The target is polygalacturonase from Asteroideae, possibly a single domain of it.

Target sequence: MGSEVRVVTASPLQWHTYNTNLTGFIPKHWNPKLTHMYFSNNKLNGTIPTSLTLLESLKFLNLSSNQLTGEIPTSFADLISLQNLSLSSNSRSGLIPRSIPTIPKLTHLDLSSNQFNGTIPRSISEMKSLKYLNLVHNNFHGVMPFNASFISKLDVFKISGNDNLCYNHSIV

Starting minibinder sequence: DAILRELAQLAAGLRRELGKLIREQDRRRRSGEPVSEEEERKTRNRIDSLREVIEEVERKMRERRRRQ

Structure prediction before any mutation:
């Protein structure tokens, strides 16, 4: 039987771990009123449990700098309160689900330093609350879909390290 | 080369947006209007972000030229 992460709660609605050598899988059962989950800089492995998508009050989810694998669950769009999602520096793969841009309050999206592939959804440009977008060091390909006007509205946009990503649009 | 023209158009658009941000920043600093430290930081981040994207687009242009 593998170890589950031991978490230290800063408040009843927030779960924090600090930079420790925590190992094991992300637990499947949580207080449904949880608003903040910070598990960065540990040795967590396995995939993100789909049960996290039941946390309708979750605002901040930081799982960066772990050993997580697998794809982003498409049901992450059910995280209707989510404002900040960081999955950077893991071994994650698959596509950016087209449902991610439908998260109404998302302001911060960091998927950097993973093995994400496929194309970048153009619908990200329709996210009215988005301010931070970091996609560096992945395997994205196809056409980078954003124009200068959209890029200039973001507080941060980073896209380097995707060698097969094109910046040109077809002329018809 | 149509690809180089599109990259140049994107770079030019980004440089125009960068210029707008720099001019607005300069205007606010000279006008005496109060600007919070948070707003100044956001403006600096947007300027830095545009510079980084412009460098990446221009790098792709140089790569395209070298493959001839």
């Amino acid at each position: 039987m593998g170890s589950e992460v031991r978490v230290v709660t800063a408040s009843p609605l927030q779960w924090h771990t600090y930079n420790t050598n925590l190992t094991g899988f992300i637990p499947k059962h949580w207080n449904p009123k949880l608003t903040h989950m910070y598990f960065s800089n540990n040795k967590l492995n396995g995939t993100i449990p789909t049960s996290l998508t039941l946390l309708e009050s979750l605002k901040f989810l930081n799982l960066s700098s772990n050993q997580l694998t697998g794809e982003i669950p498409t049901s992450f769009a059910d995280l209707i309160s989510l404002q900040n999602l960081s999955l950077s520096s893991n071994s994650r793969s698959g596509l950016i689900p087209r449902s991610i841009p439908t998260i109404p309050k998302l302001t911060h999206l960091d998927l950097s330093s993973n093995q994400f592939n496929g194309t970048i959804p153009r619908s990200i440009s329709e996210m009215k609350s988005l301010k931070y977008l970091n996609l560096v060091h992945n395997n994205f390909h196809g056409v980078m879909p954003f124009n200068a006007s959209f890029i200039s509205k973001l507080d941060v946009f980073k896209i380097s390290g995707n060698d097969n990503l094109c910046y040109n649009h077809s002329i018809v | 080369d149509a690809i180089l023209r599109e990259l140049a158009q994107l770079a030019a658009g980004l440089r125009r947006e960068l210029g707008k941000l720099i001019r607005e920043q300069d205007r606010r600093r000279r006008s005496g209007e109060p600007v919070s430290e948070e707003e100044e930081r956001k403006t600096r981040n947007r300027i830095d972000s545009l510079r980084e994207v412009i460098e990446e687009v221009e790098r792709k242009m140089r790569e395209r030229r070298r493959r001839q």

Every structure here was computed, and every statement about binding is inferred from those models rather than measured.

## Variant 1: E52R

In the starting design, the first baseline, E52 on the binder's second helix only grazed the target's K158. Replacing it with arginine sent computed binding sharply down, and the binder could no longer be placed reliably. A positive side chain facing a lysine was probably repelled.

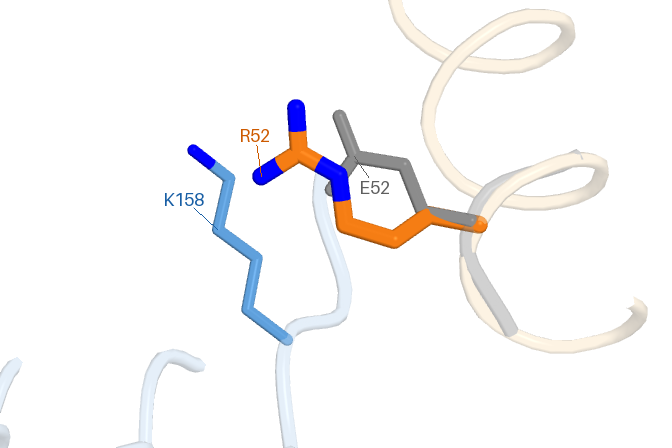
E52R near target K158, overlaid on the earlier pose, with the old side chain in gray, the new one in orange and target residues in blue. Only one of the repeated predictions is pictured each time, with dashes for its possible hydrogen bonds; the text follows the consensus of the predictions, so the two can differ.

## Variant 2: E52D

The same glutamate, at the edge of the target's K158, was shortened to aspartate. This was predicted to be tolerated, with no real gain. D52 made no consistent contact with the target, suggesting that keeping the negative charge mattered more than reaching the lysine.

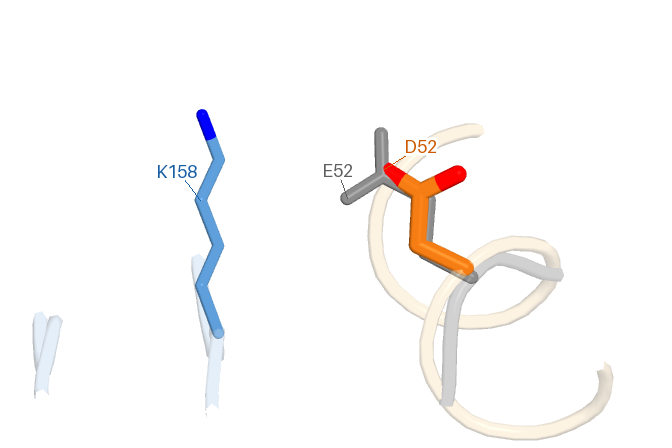
E52D beside target K158.

## Variant 3: E52Y

Tyrosine was next to replace E52 and its light contact with the target's K158. Computed binding fell steeply, leaving no dependable model of the complex. Since a neutral ring fared as poorly as arginine, the position seems to favor an acid, to have little room for bulk, or both.

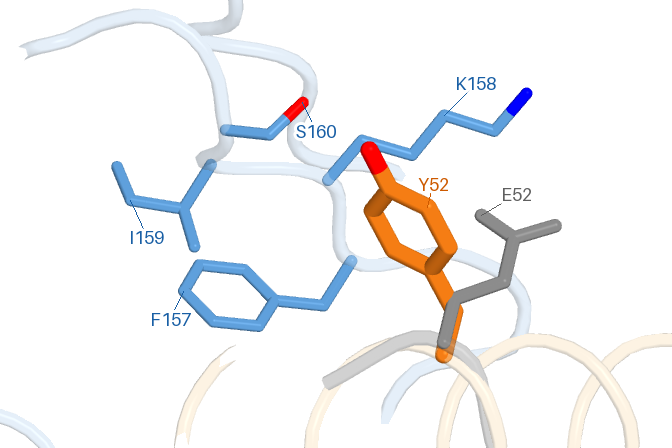
E52Y overlaid on the earlier pose, with target F157, K158, I159 and S160.

## Variant 4: S49I

Binder S49, also on helix 2, hydrogen-bonded to the backbone of F157 in a target strand. Isoleucine here was predicted to be severely damaging, and the docking became uncertain. Either the loss of the hydroxyl or crowding by the branched side chain could have been responsible.

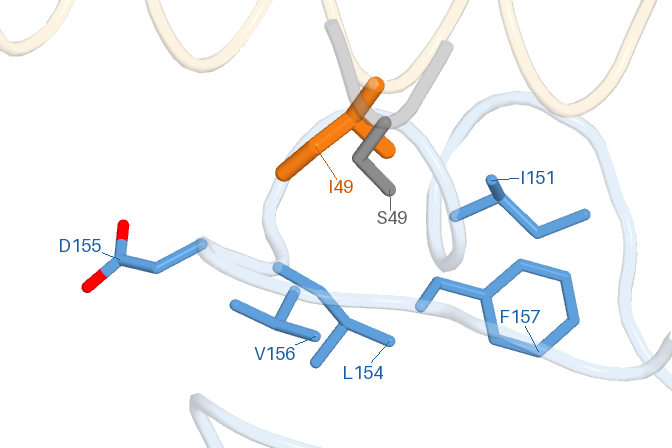
S49I with target I151, L154, D155, V156 and F157.

## Variant 5: L50D

Aspartate replaced binder L50, which rested against S152 in a short target helix. Computed binding went far down, and no trustworthy arrangement emerged. The likely cost was putting a charge, which needs water or a polar partner, where a nonpolar side chain had been sheltered.

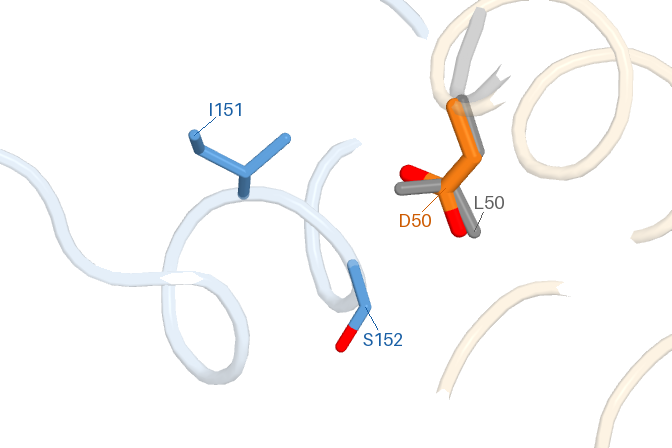
L50D overlaid on the earlier pose, with target I151 and S152.

## Variant 6: E56K

Further along helix 2, E56 lay against the target's S160 and Y167. Reversing its charge with lysine was predicted to be very damaging, and the binder found no well-defined position. The original contacts do not fully explain this, though the target's nearby K158 may disfavor added positive charge.

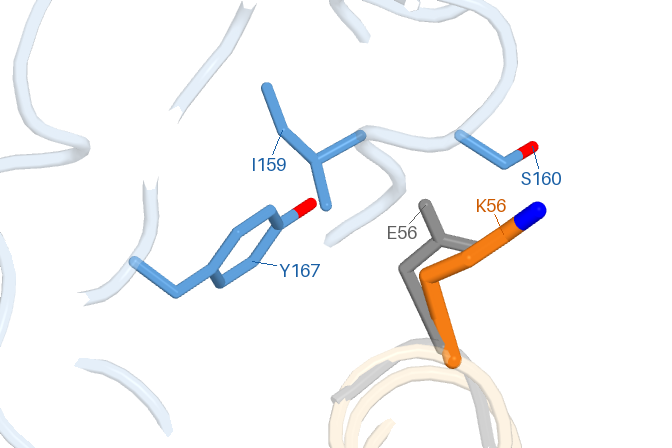
E56K overlaid on the earlier pose, with target I159, S160 and Y167.

## Variant 7: S49A

Alanine took the place of binder S49, the hydrogen-bond partner of the target's F157 backbone. Computed binding dropped heavily, again without a reliable complex. Alanine is too small to crowd anything, so the missing hydroxyl is the simplest explanation for both substitutions at this position.

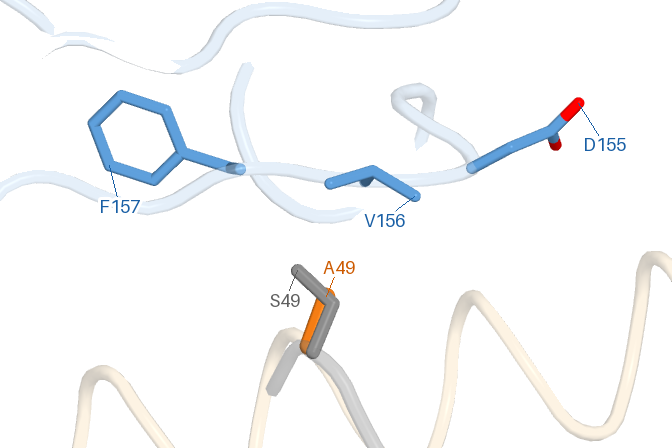
S49A with target D155, V156 and F157.

## Variant 8: E17D

On the binder's first helix, E17 touched the target's A148 and hydrogen-bonded to S152. With aspartate there, computed binding was essentially unchanged, and the starting design remained the baseline. D17 kept the S152 bond but left A148, while binder L10 traded the target's Y167 for A148. Either acid apparently reached the serine well enough.

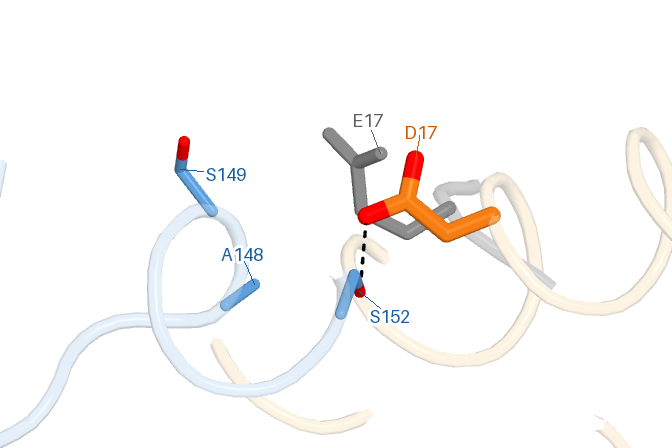
E17D with target A148, S149 and S152.

## Variant 9: L14V

Binder L14 covered A148 and I151 on the target helix. The smaller valine was predicted to be tolerated, though it offered no advantage and was not kept. V14 still met A148 but no longer reached I151, so that part of the leucine's hydrophobic contact seems to have been dispensable.

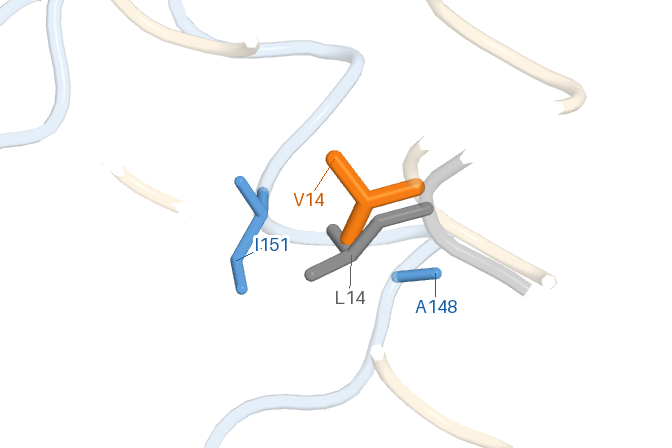
L14V with target A148 and I151.

## Variant 10: G13A

G13, in the middle of the binder's first helix, had only a glancing contact with the target's A148. Computed binding went up with alanine, and this variant became the baseline. A13 itself hardly touched A148 either, but binder E6 gained contact with the target's S170, including a backbone hydrogen bond. Alanine favors helices more than glycine does, so it may have helped by steadying helix 1.

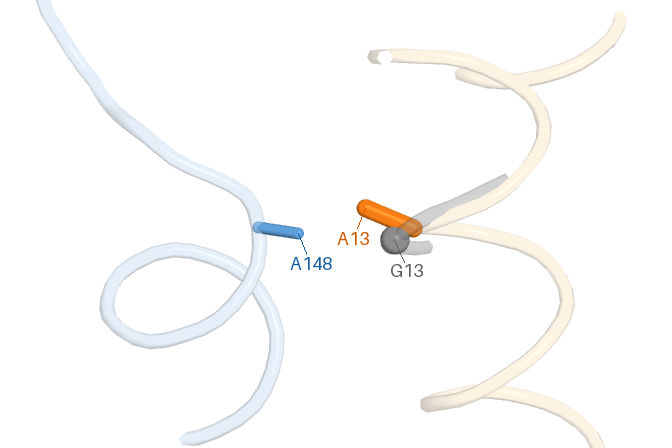
G13A beside target A148.

## Variant 11: K60R

Binder K60 hydrogen-bonded to the backbone of D163 and L165 in a target loop and leaned on Y167. Arginine was predicted to be advantageous, making G13A/K60R the baseline. R60 bonded to the backbone of N162 and L165 and stayed against Y167. Its broad guanidinium group, with several hydrogen-bond donors, probably suited the loop's carbonyls better than a single amine.

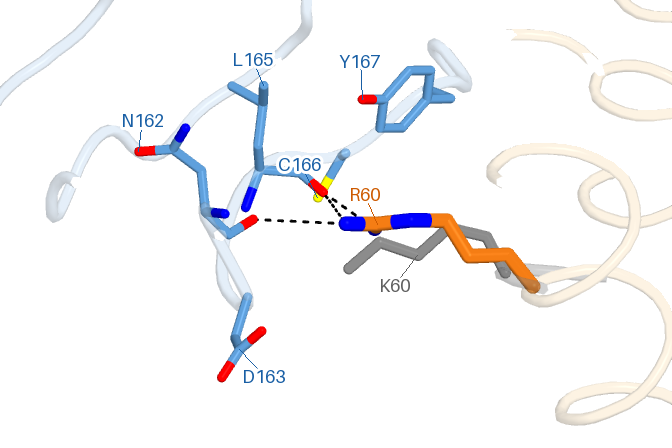
K60R with target N162, D163, L165, C166 and Y167.

## Variant 12: D48E

D48 on binder helix 2 had no lasting contact with the target. Lengthening it to glutamate left computed binding about level, and the substitution was not carried forward. E48 also stayed clear of the target, as expected for a conservative exchange outside the interface.

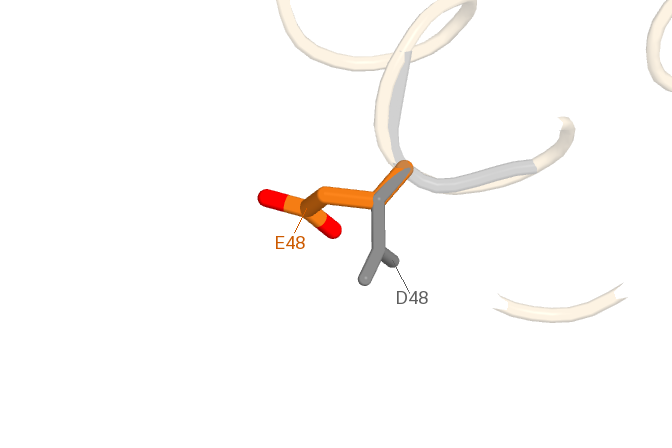
D48E, with no target residue close enough to be drawn.

## Variant 13: E6H

In the baseline, binder E6 lay along the target's N168, H169 and S170, hydrogen-bonding to the backbone of the last two and to the serine side chain. Histidine drove computed binding far down. H6 touched only N168. On helix 2, E56 picked up the target's S160, but K42, N45 and S49 lost contacts with D155, V156 and F157. The ring evidently could not reproduce the carboxylate's hydrogen bonds.

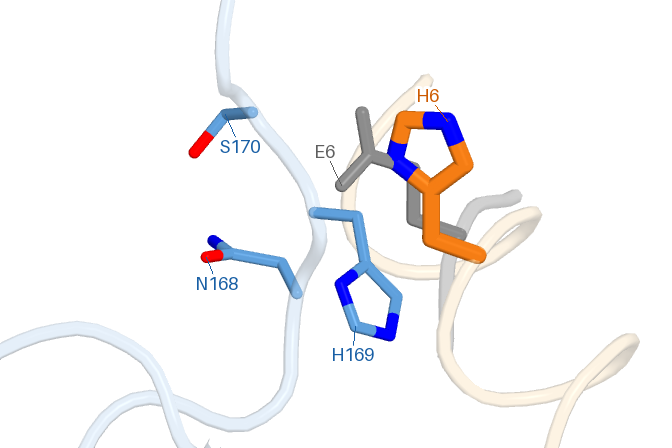
E6H with target N168, H169 and S170.

## Variant 14: E6G

Glycine removed the side chain with which binder E6 held the target's N168–S170 stretch. This was predicted to be damaging, though less so than histidine. G6 merely brushed Y167 and H169, and despite some new contacts elsewhere, binder E52 lost a salt bridge that it made with the target's K158 in the baseline. The missing E6 hydrogen bonds were the likely cause, perhaps with a more flexible helix.

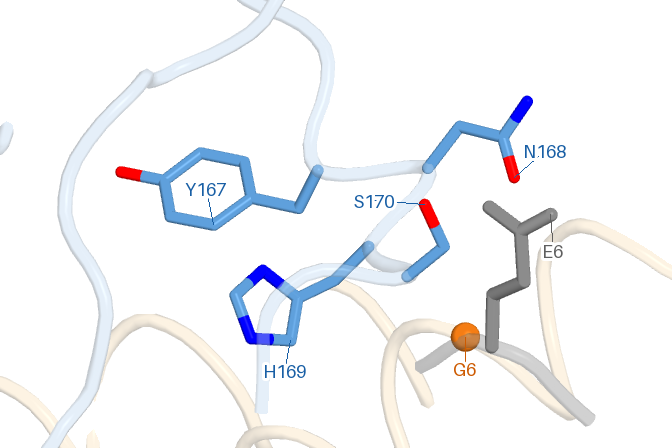
E6G with target Y167, N168, H169 and S170.

## Variant 15: E6P

Proline was then substituted for E6, the binder's hydrogen-bond partner for the target's H169 and S170. Computed binding went down. P6 touched only N168, and binder I3 lost its own contact with that target residue. Proline cannot supply the glutamate's hydrogen bonds and may also have distorted the start of the helix.

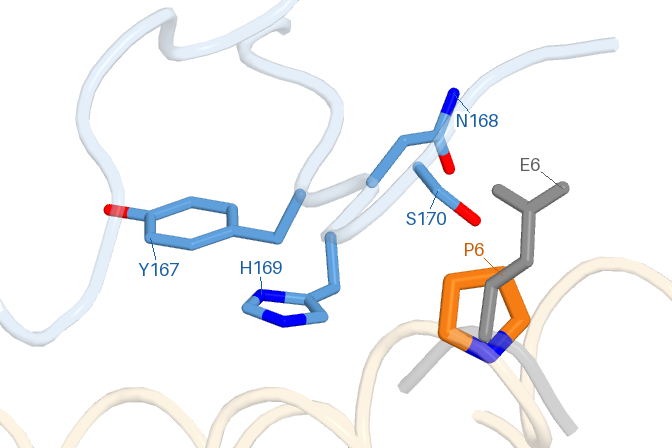
E6P with target Y167, N168, H169 and S170.

## Variant 16: E6T

Threonine put a short polar side chain in place of binder E6, against the target's N168–S170 loop. The prediction was that this would be damaging. T6 lay against N168 and H169 without hydrogen-bonding, and contacts elsewhere were unchanged. All four replacements lost the same bonds, which suggests that the loop needs glutamate's reach and carboxylate.

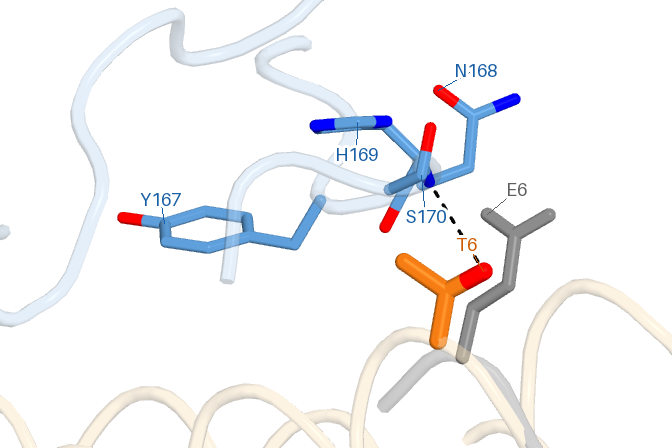
E6T with target Y167, N168, H169 and S170.

## Variant 17: R60M

Binder R60, bonded to the backbone of the target's N162 and L165 and resting on Y167, was exchanged for methionine. Computed binding plunged. M60 settled against L165 and C166 as the binder moved on the target, and binder E6 lost its backbone bonds to H169 and S170. Methionine is long but lacks the donors and charge of lysine and arginine, which probably held this end in register.

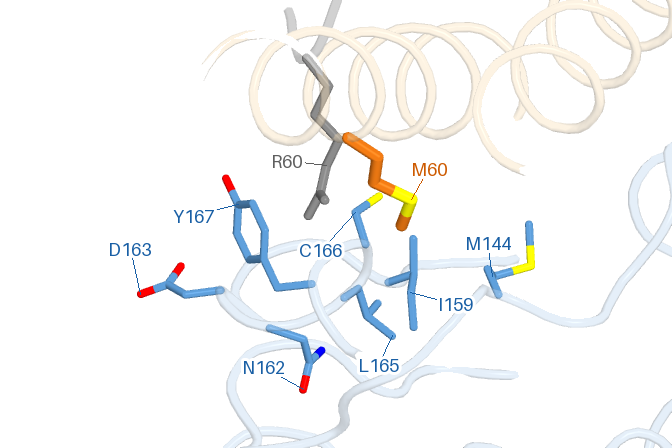
R60M with target M144, I159, N162, D163, L165, C166 and Y167.

## Variant 18: L7Q

L7 on binder helix 1 sat against the target's Y167. Glutamine was predicted to be advantageous, and L7Q/G13A/K60R became the baseline. Q7 only skimmed Y167, while binder Q9 and L10 gained contact with the target's H169, and E56 with S160. A few contacts disappeared, including that of binder I3 with the target's N168. Helix 1 may have settled more favorably along the loop, but the contacts give no clear explanation.

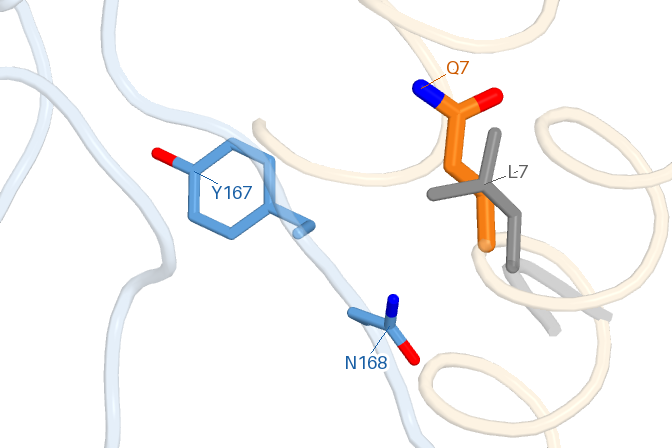
L7Q with target Y167 and N168.

## Variant 19: R46F

Binder R46 hydrogen-bonded to the backbone of the target's S152 and lay against D155. With phenylalanine in its place, computed binding went down by a wide margin. F46 nestled against A148, I151 and S152, the binder was displaced, and its E6 lost the backbone bonds to the target's H169 and S170. The new hydrophobic contact apparently could not replace a polar anchor next to an acidic residue.

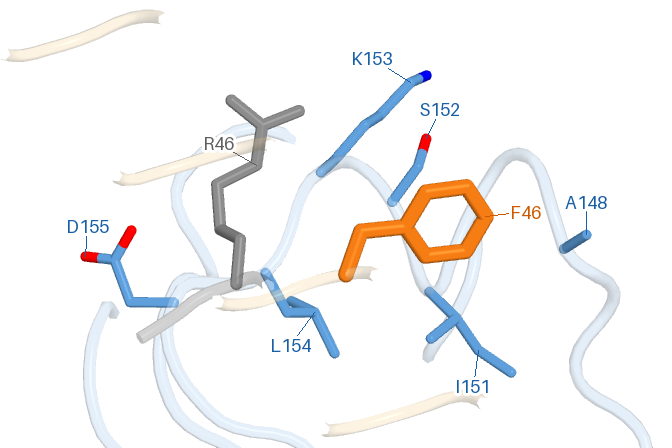
R46F with target A148, I151, S152, K153, L154 and D155.

## What the predictions favor

The best design was L7Q/G13A/K60R, with a confidently modelled interface and computed binding far above that of the starting design.

Final sequence: DAILREQAQLAAALRRELGKLIREQDRRRRSGEPVSEEEERKTRNRIDSLREVIEEVERRMRERRRRQ

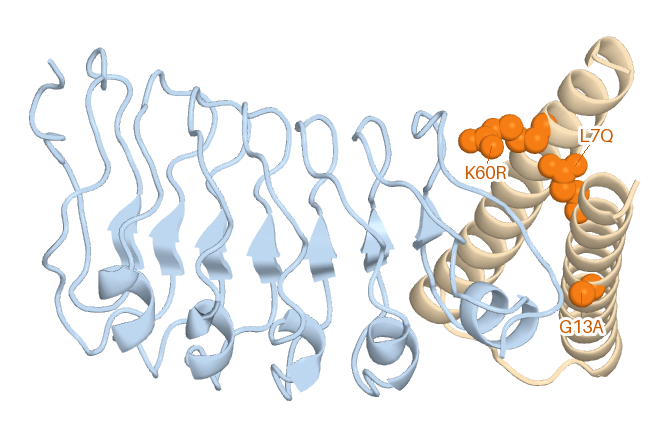
The final complex, with the target in pale blue, the binder in pale orange and the substituted side chains as orange spheres.

Against this target, the predictions favor side chains that hydrogen-bond to exposed backbone. On the binder, that means glutamate at 6 for the target's H169 and S170, arginine at 46 for S152, serine at 49 for F157, and arginine in preference to lysine at 60 for the N162–L165 loop. They also favor acids at binder positions 52 and 56, which in the final model formed a salt bridge with the target's K158 and a hydrogen bond with Y167, respectively. Either glutamate or aspartate served at 52, as at 17 opposite the target's S152.

Between these anchors, binder L14 and L50 covered the target helix around I151, V53 met F157, and L10 and V57 met Y167, although 10, 53 and 57 were never varied. Position 14 accepted a smaller hydrophobic residue, and helix 1 did better with alanine at 13 and glutamine at 7. The models argue against positive charge at 52 or 56, an aromatic ring at 52, an acid at 50, and any exchange of a backbone-bonding side chain for one that cannot make the same bonds.